# Reading the interface between a minibinder and an MPN domain-containing protein

The target is an MPN domain-containing protein: MTVRLPRNLRHALEAWAREDYPQEACGVLIGRQTGTEVAISDVVRGRNLNTERAPDRFELDPQDLLRAEERALSLGLDVVGIWHTHPDHPARPSETDRAHAWEAWIYLIVPVRKDEVGEPRAWRLNRNGFAEKELKS

The starting minibinder is: MRRRRRRIYLSEDAFELIMELIELKRQLRELRENGDYSEEEVEELRRRADEARRIVKRYLEEMR

Computed backbone of the complex, before any changes:
């Protein structure tokens, strides 16, 4: 399975990651799966409702998820997953991510540090945990 | 019948309802595009999706 993330959308995620650092940013991925490819066509910036001191998790505002679903519907597309940033941590799913993941979705993780946004990585949950997926432009 | 495996740990009711809506809409779109469906299947999925959307919107308005 391959995930396609257009450069302009990647640049948007990078900008949001920088803006919110050191806080976790999160949002929704809109696109479509065709065969073994998931093509991301839009990214929606959400609000992270987690105001606690536990930066290893995020809490996407349900209104932003619904807004993204409505946008996907208007475009003839689907919600295909969620993105979030990892301030000062690798782009690998945490234990918290695993506990709350949806098996059908792509999880796009953007690592970010004070001076640098790293390479995003895409993951999908299966019965044995998260499996990394090839990410292409 | 096997249910969805995971939900984001948020307002569990709101998130779970929206996830159901998202999955129903995806299934409906796939059925229509693949052409391998009955009218009854489409109608049932549409009804379920419409109901889910009403419930979600009501719930979220109450949270405001």
């Amino acid at each position: 399975m391959t995930v396609r993330l257009p450069r302009n959308l990647r640049h948007a995620l990078e900008a949001w990651a920088r803006e919110d650092y050191p806080q976790e940013a999160c949002g929704v991925l809109i696109g479509r799966q065709t065969g073994t490819e998931v093509a991301i066509s839009d990214v929606v910036r959400g609000r992270n409702l987690n105001t606690e001191r536990a930066p290893d998790r995020f809490e996407l505002d349900p209104q932003d998820l619904l807004r993204a679903e409505e946008r996907a519907l208007s475009l003839g597309l689907d919600v295909v997953g969620i993105w979030h940033t990892h301030p000062d941590h690798p782009a690998r799913p945490s234990e918290t991510d695993r506990a709350h993941a949806w098996e059908a979705w792509i999880y796009l993780i953007v690592p970010v540090r004070k001076d640098e946004v790293g390479e995003p990585r895409a993951w999908r949950l299966n019965r044995n945990g998260f499996a990394e997926k090839e990410l292409k432009s | 019948m096997r249910r969805r495996r995971r939900r984001i740990y948020l307002s569990e009711d709101a998130f779970e309802l929206i996830m159901e809506l998202i999955e129903l809409k995806r299934q409906l779109r796939e059925l229509r595009e693949n052409g391998d469906y009955s009218e009854e299947e489409v109608e049932e999925l549409r009804r379920r999706a419409d109901e889910a959307r009403r419930i979600v919107k009501r719930y979220l308005e109450e949270m405001r």

All structures here are computed, and every binding verdict is a prediction from the modeled interface, not a measurement.

## Around the target's helical face and Arg32

Problem: How does the starting binder respond to Glu33→Pro/Leu60→Tyr, with edits in helix 1 and helix 2 respectively?

Solution: The variant is predicted to bind more weakly, so the start remains the incumbent, the best design so far. Proline forfeits Glu33's salt bridge to target Arg32. Tyr60 keeps leucine's contacts with target Pro62 and Gln63 but trades Leu66 for a hydrogen bond to Asp61. The pose shifts, loosening helix 2 elsewhere, and either edit could be responsible.

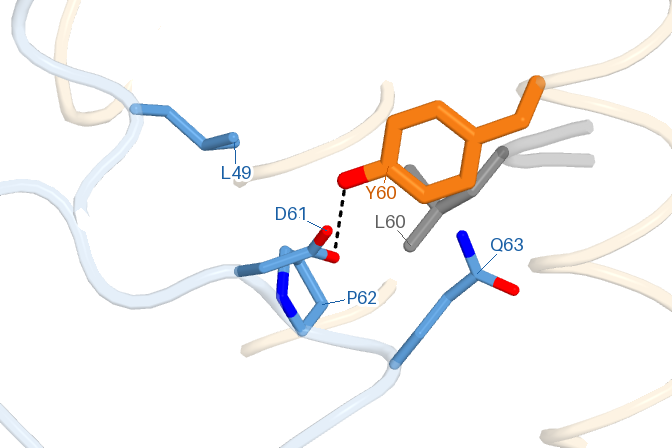
Leu60→Tyr near target Asp61, Pro62 and Gln63, with the old binder laid onto the new pose (old side chain gray, new orange, target residues blue). In every panel, a dashed line is a polar contact in that particular model; the text goes by what most predictions agree on, which may be fewer bonds.

Problem: What does Leu21→Tyr do in helix 1?

Solution: Predicted binding is about the same, and the incumbent stays. Leucine rests against target Glu69; tyrosine also reaches target Leu66 and hydrogen-bonds to Glu70. The binder shifts, however, and its Arg53 and Lys57 lose salt bridges, perhaps canceling the gain.

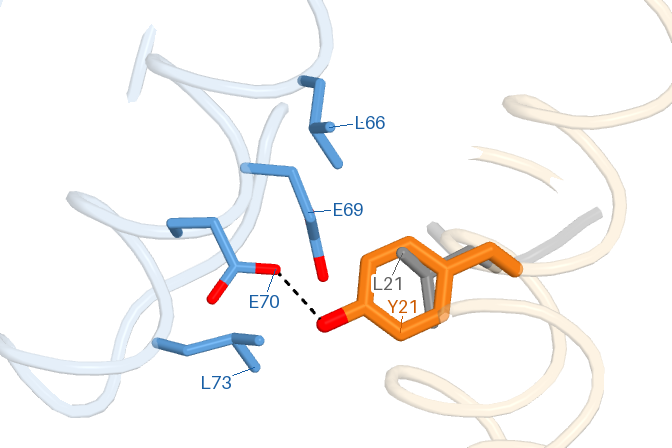
Leu21→Tyr beside target Leu66, Glu69 and Glu70.

Problem: How does Ser11→Gln, early in helix 1, fare?

Solution: It is predicted to bind more tightly and becomes the incumbent. Serine only grazes target Glu59 and Pro62, whereas glutamine settles against Pro62, probably because its longer chain reaches the proline ring. Binder Arg29 also gains packing against target Asp78.

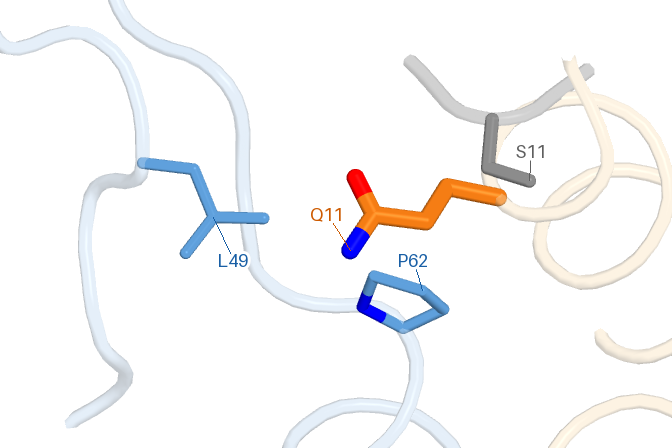
Ser11→Gln with target Leu49 and Pro62.

Problem: What follows from Arg26→Gly/Glu33→Lys, farther along helix 1?

Solution: This variant is predicted to bind far more weakly and is dropped. Glycine gives up Arg26's faint contact with target Asp78, and lysine loses Glu33's salt bridge to target Arg32. Charge repulsion and a helix loosened by glycine are both plausible causes, but the pair does not separate them.

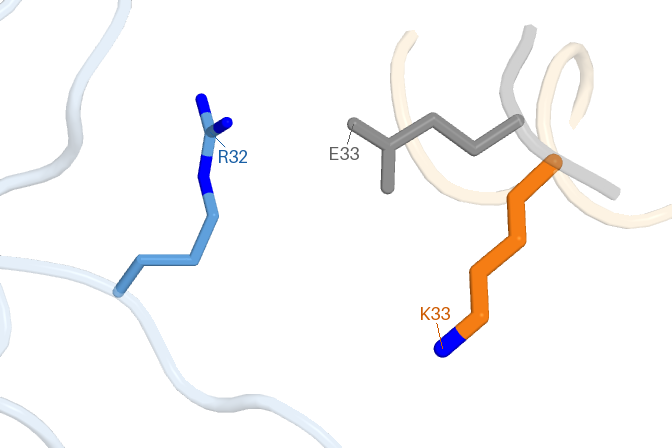
Glu33→Lys with target Arg32.

## The nonpolar patch and its acidic border

Problem: Where does Phe15→Thr/Arg53→Lys, with an edit in each helix, leave the design?

Solution: It is predicted to bind much more weakly, so neither edit is kept. The incumbent's Phe15 lies against target Leu60 and Leu65, while threonine meets Trp102 instead. The salt bridge from binder position 53 moves from target Glu69 to Glu70. A small polar residue may cover the leucines poorly, though the lysine could also contribute.

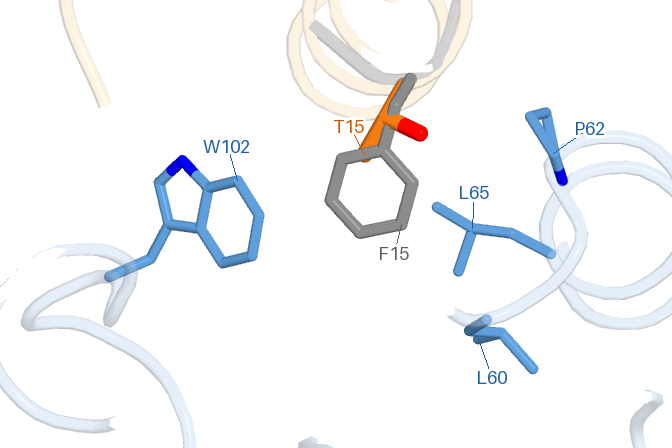
Phe15→Thr among target Leu60, Leu65 and Trp102.

Problem: What happens with Ile18→Tyr, midway along helix 1?

Solution: Far weaker binding is predicted, and Ile18 stays. Isoleucine nestles among target Pro62, Leu65 and Leu66, a nonpolar cluster suited to its branched hydrocarbon. With tyrosine, the binder cannot be placed reliably. The ring may be too large, but there are no dependable new contacts to confirm that.

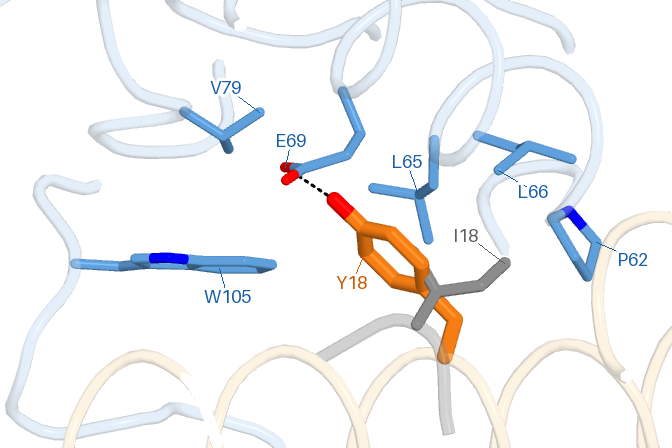
Ile18→Tyr with target Pro62, Leu65 and Leu66.

Problem: One helical turn earlier, what is the effect of Ala14→Tyr?

Solution: The variant is predicted to bind far more weakly and is set aside. Both side chains touch target Pro62, and binder Lys25 even gains a salt bridge to target Glu69. The contacts do not explain the loss; limited room is one possibility.

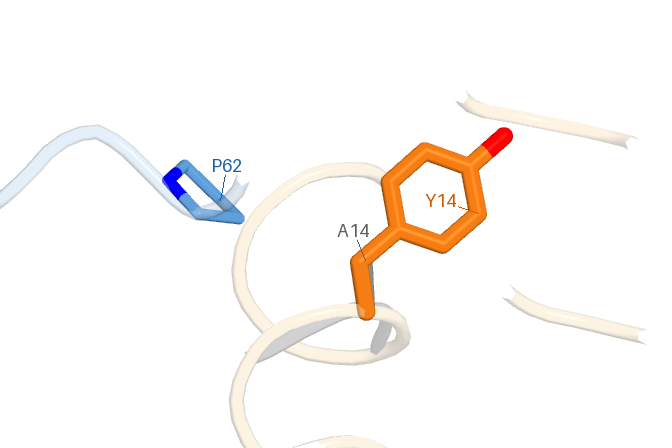
Ala14→Tyr beside target Pro62.

Problem: In helix 2, how does Lys57→Met compare with the incumbent?

Solution: It is predicted to bind much more weakly, so lysine remains. A salt bridge to target Glu70 gives way to a glancing contact with Leu66. The pose shifts, and target Glu69 loses its packing with binder Leu21 and its salt bridge with binder Arg53. Lysine's charge may help position the helices along this acidic border.

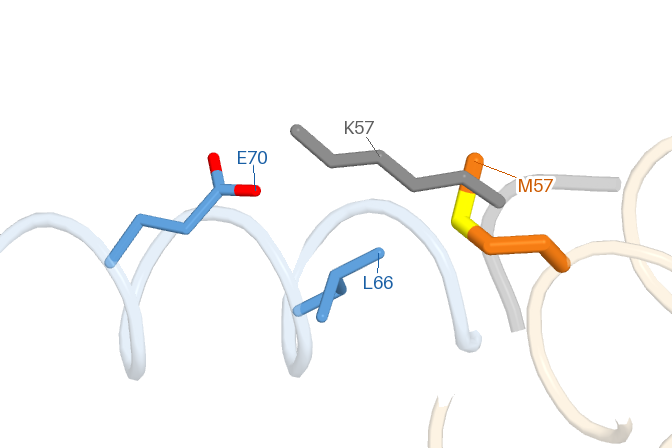
Lys57→Met near target Leu66 and Glu70.

Problem: What comes of Ile18→Tyr/Leu21→Ala, on neighboring turns of helix 1?

Solution: The pair is predicted to bind far more weakly and is discarded. Ile18 normally fits among target Pro62, Leu65 and Leu66, and Leu21 meets target Glu69, but this variant has no trustworthy pose. Shrinking a neighbor does not rescue Tyr18, which already causes a large predicted loss alone.

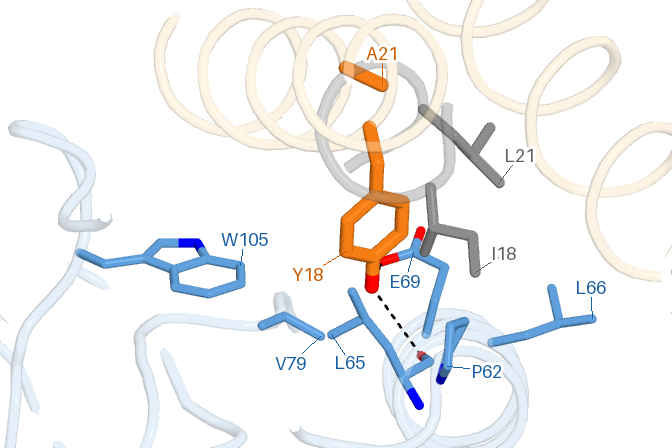
Ile18→Tyr/Leu21→Ala with target Pro62, Leu65, Leu66 and Glu69.

Problem: How does the design respond to Leu60→Asn in helix 2?

Solution: Predicted binding is much weaker, and the incumbent holds. Leucine spans target Pro62, Gln63 and Leu66, while asparagine retains only Gln63. Its polar amide probably makes a poor cover for the two nonpolar side chains.

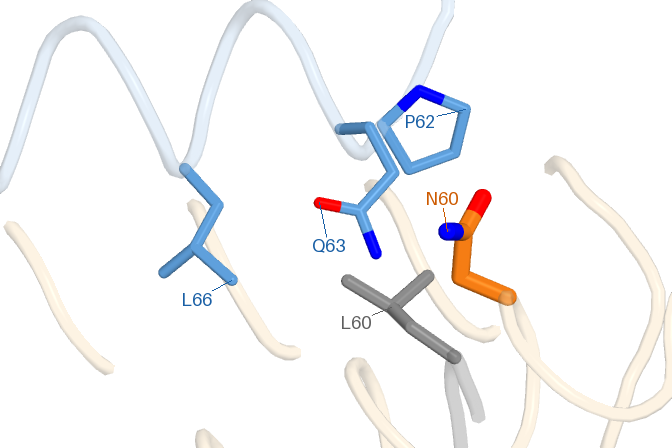
Leu60→Asn facing target Pro62, Gln63 and Leu66.

Problem: Back in helix 1, what does Phe15→Met do?

Solution: This variant is predicted to bind more tightly and takes over as incumbent, carrying Gln11 along. Methionine keeps phenylalanine's contact with target Leu65 and exchanges target Leu60 for Pro62. A flexible, still nonpolar chain may follow this surface better than a rigid ring. Packing against target Asp78 also passes from binder Arg29 to Arg26.

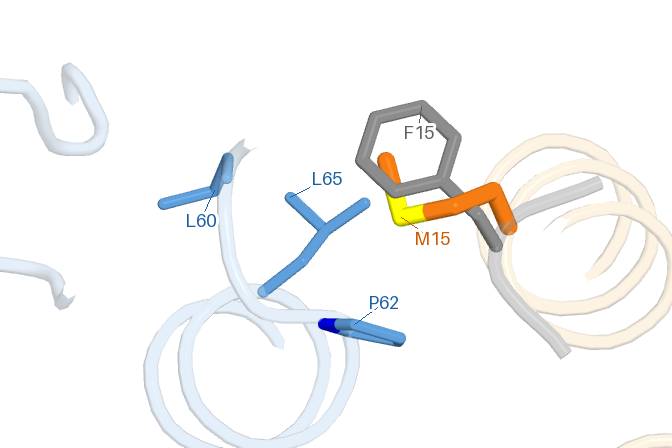
Phe15→Met among target Leu60, Pro62 and Leu65.

## Charges around target Asp78 and Glu69

Problem: How does Arg29→Leu/Lys57→Arg, which alters both helices, turn out?

Solution: It is predicted to bind far more weakly and is not adopted. Arg29 sits against the like-charged target Arg32 but forms a salt bridge with Asp78, which leucine hardly reaches. Binder position 57, touching target Leu66 in this incumbent, now pairs with Glu70. The lost Asp78 bridge is a plausible cause, although binder Arg53 also loses its bridge to target Glu70 and neither edit is tested alone.

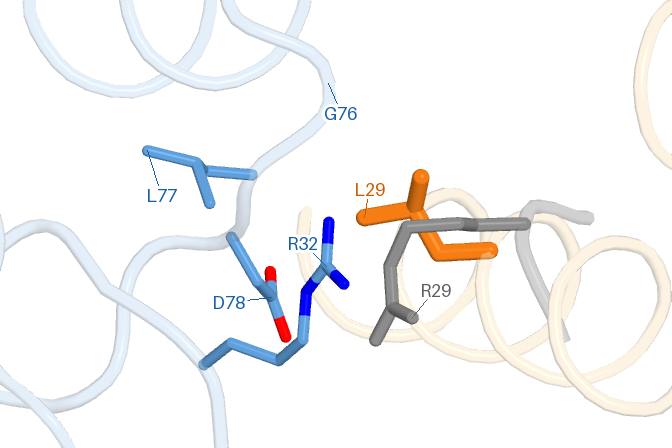
Arg29→Leu near target Arg32 and Asp78.

Problem: What is the result of Leu21→Arg/Arg29→Asp, both in helix 1?

Solution: Much weaker binding is predicted, leaving the incumbent in place. No reliable pose emerges to show what replaces Leu21's contact with target Glu69 or Arg29's bridge to target Asp78. The new aspartate could repel Asp78, but the pair cannot establish that.

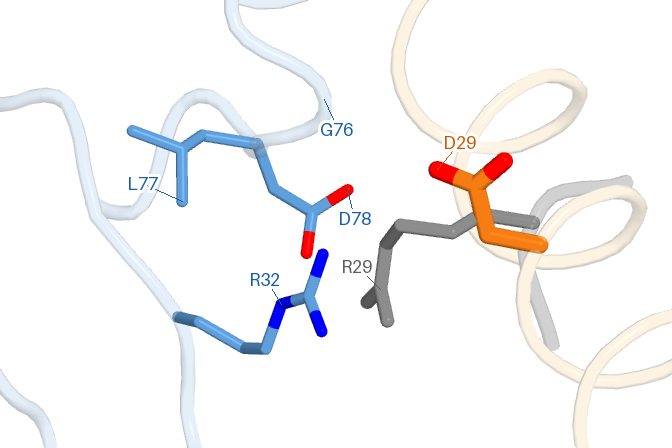
Arg29→Asp near target Arg32 and Asp78, with the variant laid onto the earlier design's pose.

Problem: What does Leu21→Arg do by itself?

Solution: It too is predicted to bind far more weakly, so Leu21 stays. Once arginine replaces the leucine lying against target Glu69, the binder's placement becomes uncertain. This edit could therefore account for the previous result without Asp29. Since tyrosine is tolerated, the position may need an uncharged packing surface despite the acids nearby.

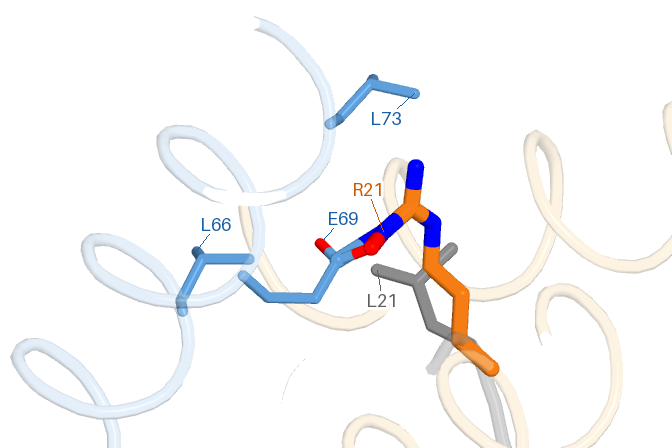
Leu21→Arg beside target Leu66, Glu69 and Leu73.

## The flanks of the patch and the target's tryptophans

Problem: How does Leu60→Phe fare in helix 2?

Solution: The variant is predicted to bind more weakly and is passed over. In this incumbent, leucine touches target Pro62 and Gln63. Phenylalanine adds target Leu66, but binder Ala14 comes away from target Pro62, suggesting that the larger ring gains contact at a neighbor's expense.

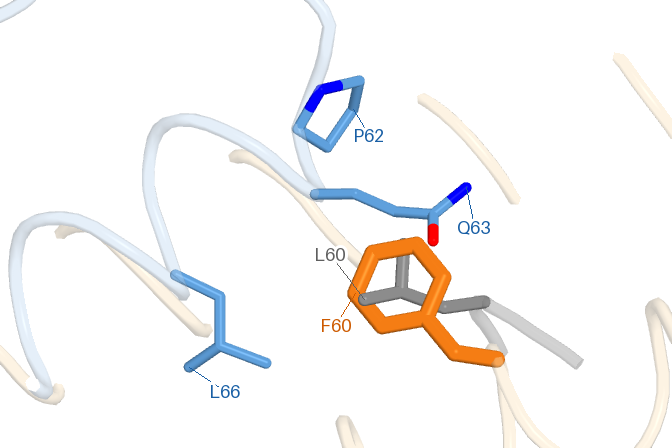
Leu60→Phe facing target Pro62, Gln63 and Leu66.

Problem: Near the start of helix 1, what follows from Ile8→Lys?

Solution: Predicted binding is essentially unchanged, and Ile8 is retained. Neither side chain makes lasting contact with the target, which probably explains why the added charge matters little.

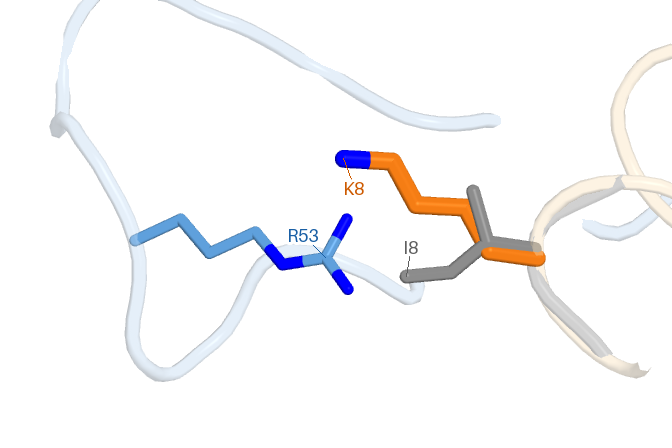
Ile8→Lys with the target's own Arg53.

Problem: How does Met19→Val/Lys25→His, both in helix 1, compare with the incumbent?

Solution: It is predicted to bind more tightly, and both edits are kept. Valine preserves methionine's contacts with target Trp102 and Trp105. Histidine retains lysine's contact with target Leu73 and adds packing and a hydrogen bond to Glu69, which loses its salt bridge to binder Arg53. Histidine's added contacts could explain the gain, but so could a neater fit of valine against the aromatic rings.

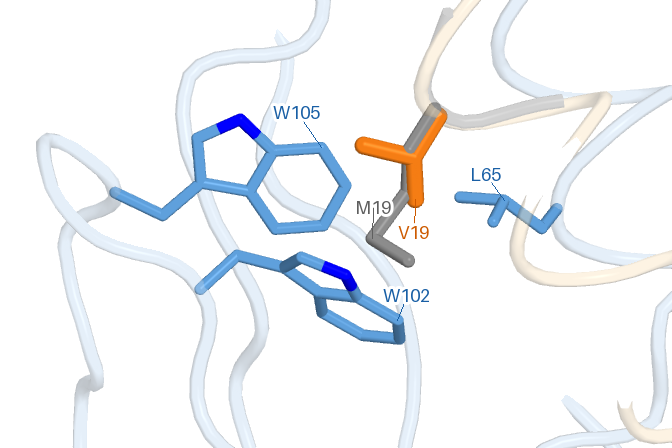
Met19→Val with target Leu65, Trp102 and Trp105.

## The whole interface

The best design carries Ser11→Gln/Phe15→Met/Met19→Val/Lys25→His. Its interface is modeled with confidence, and it is predicted to bind far more tightly than the start.

Its sequence is: MRRRRRRIYLQEDAMELIVELIELHRQLRELRENGDYSEEEVEELRRRADEARRIVKRYLEEMR

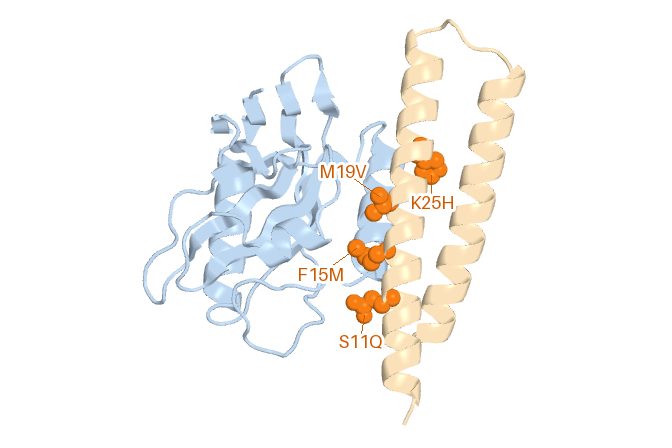
The final complex, with the target pale blue, the binder pale orange and side chains that differ from the start as orange spheres.

The predictions favor a binder that covers target Pro62, Leu65, Leu66, Trp102 and Trp105 with mostly aliphatic side chains. Helix 1 supplies small Ala14, flexible Met15 and branched Ile18, Val19 and Ile22, the last never varied, while Gln11 extends the cover over target Pro62. On helix 2, position 60 favors leucine over both asparagine and phenylalanine.

Around that patch, the predictions favor complementary polar partners. Binder Lys57 and Arg53 pair with target Glu70, binder His25 with target Glu69, binder Arg29 with target Asp78, and binder Glu33 with target Arg32. Of these, only Lys57 is tested by a lone edit, so the others are less certain.

The edits to avoid, by these predictions, are tyrosine at binder positions 14 and 18, a short polar chain at 60, loss of the charge at 57, and arginine at 21, where leucine or tyrosine serves better even beside the target's acids.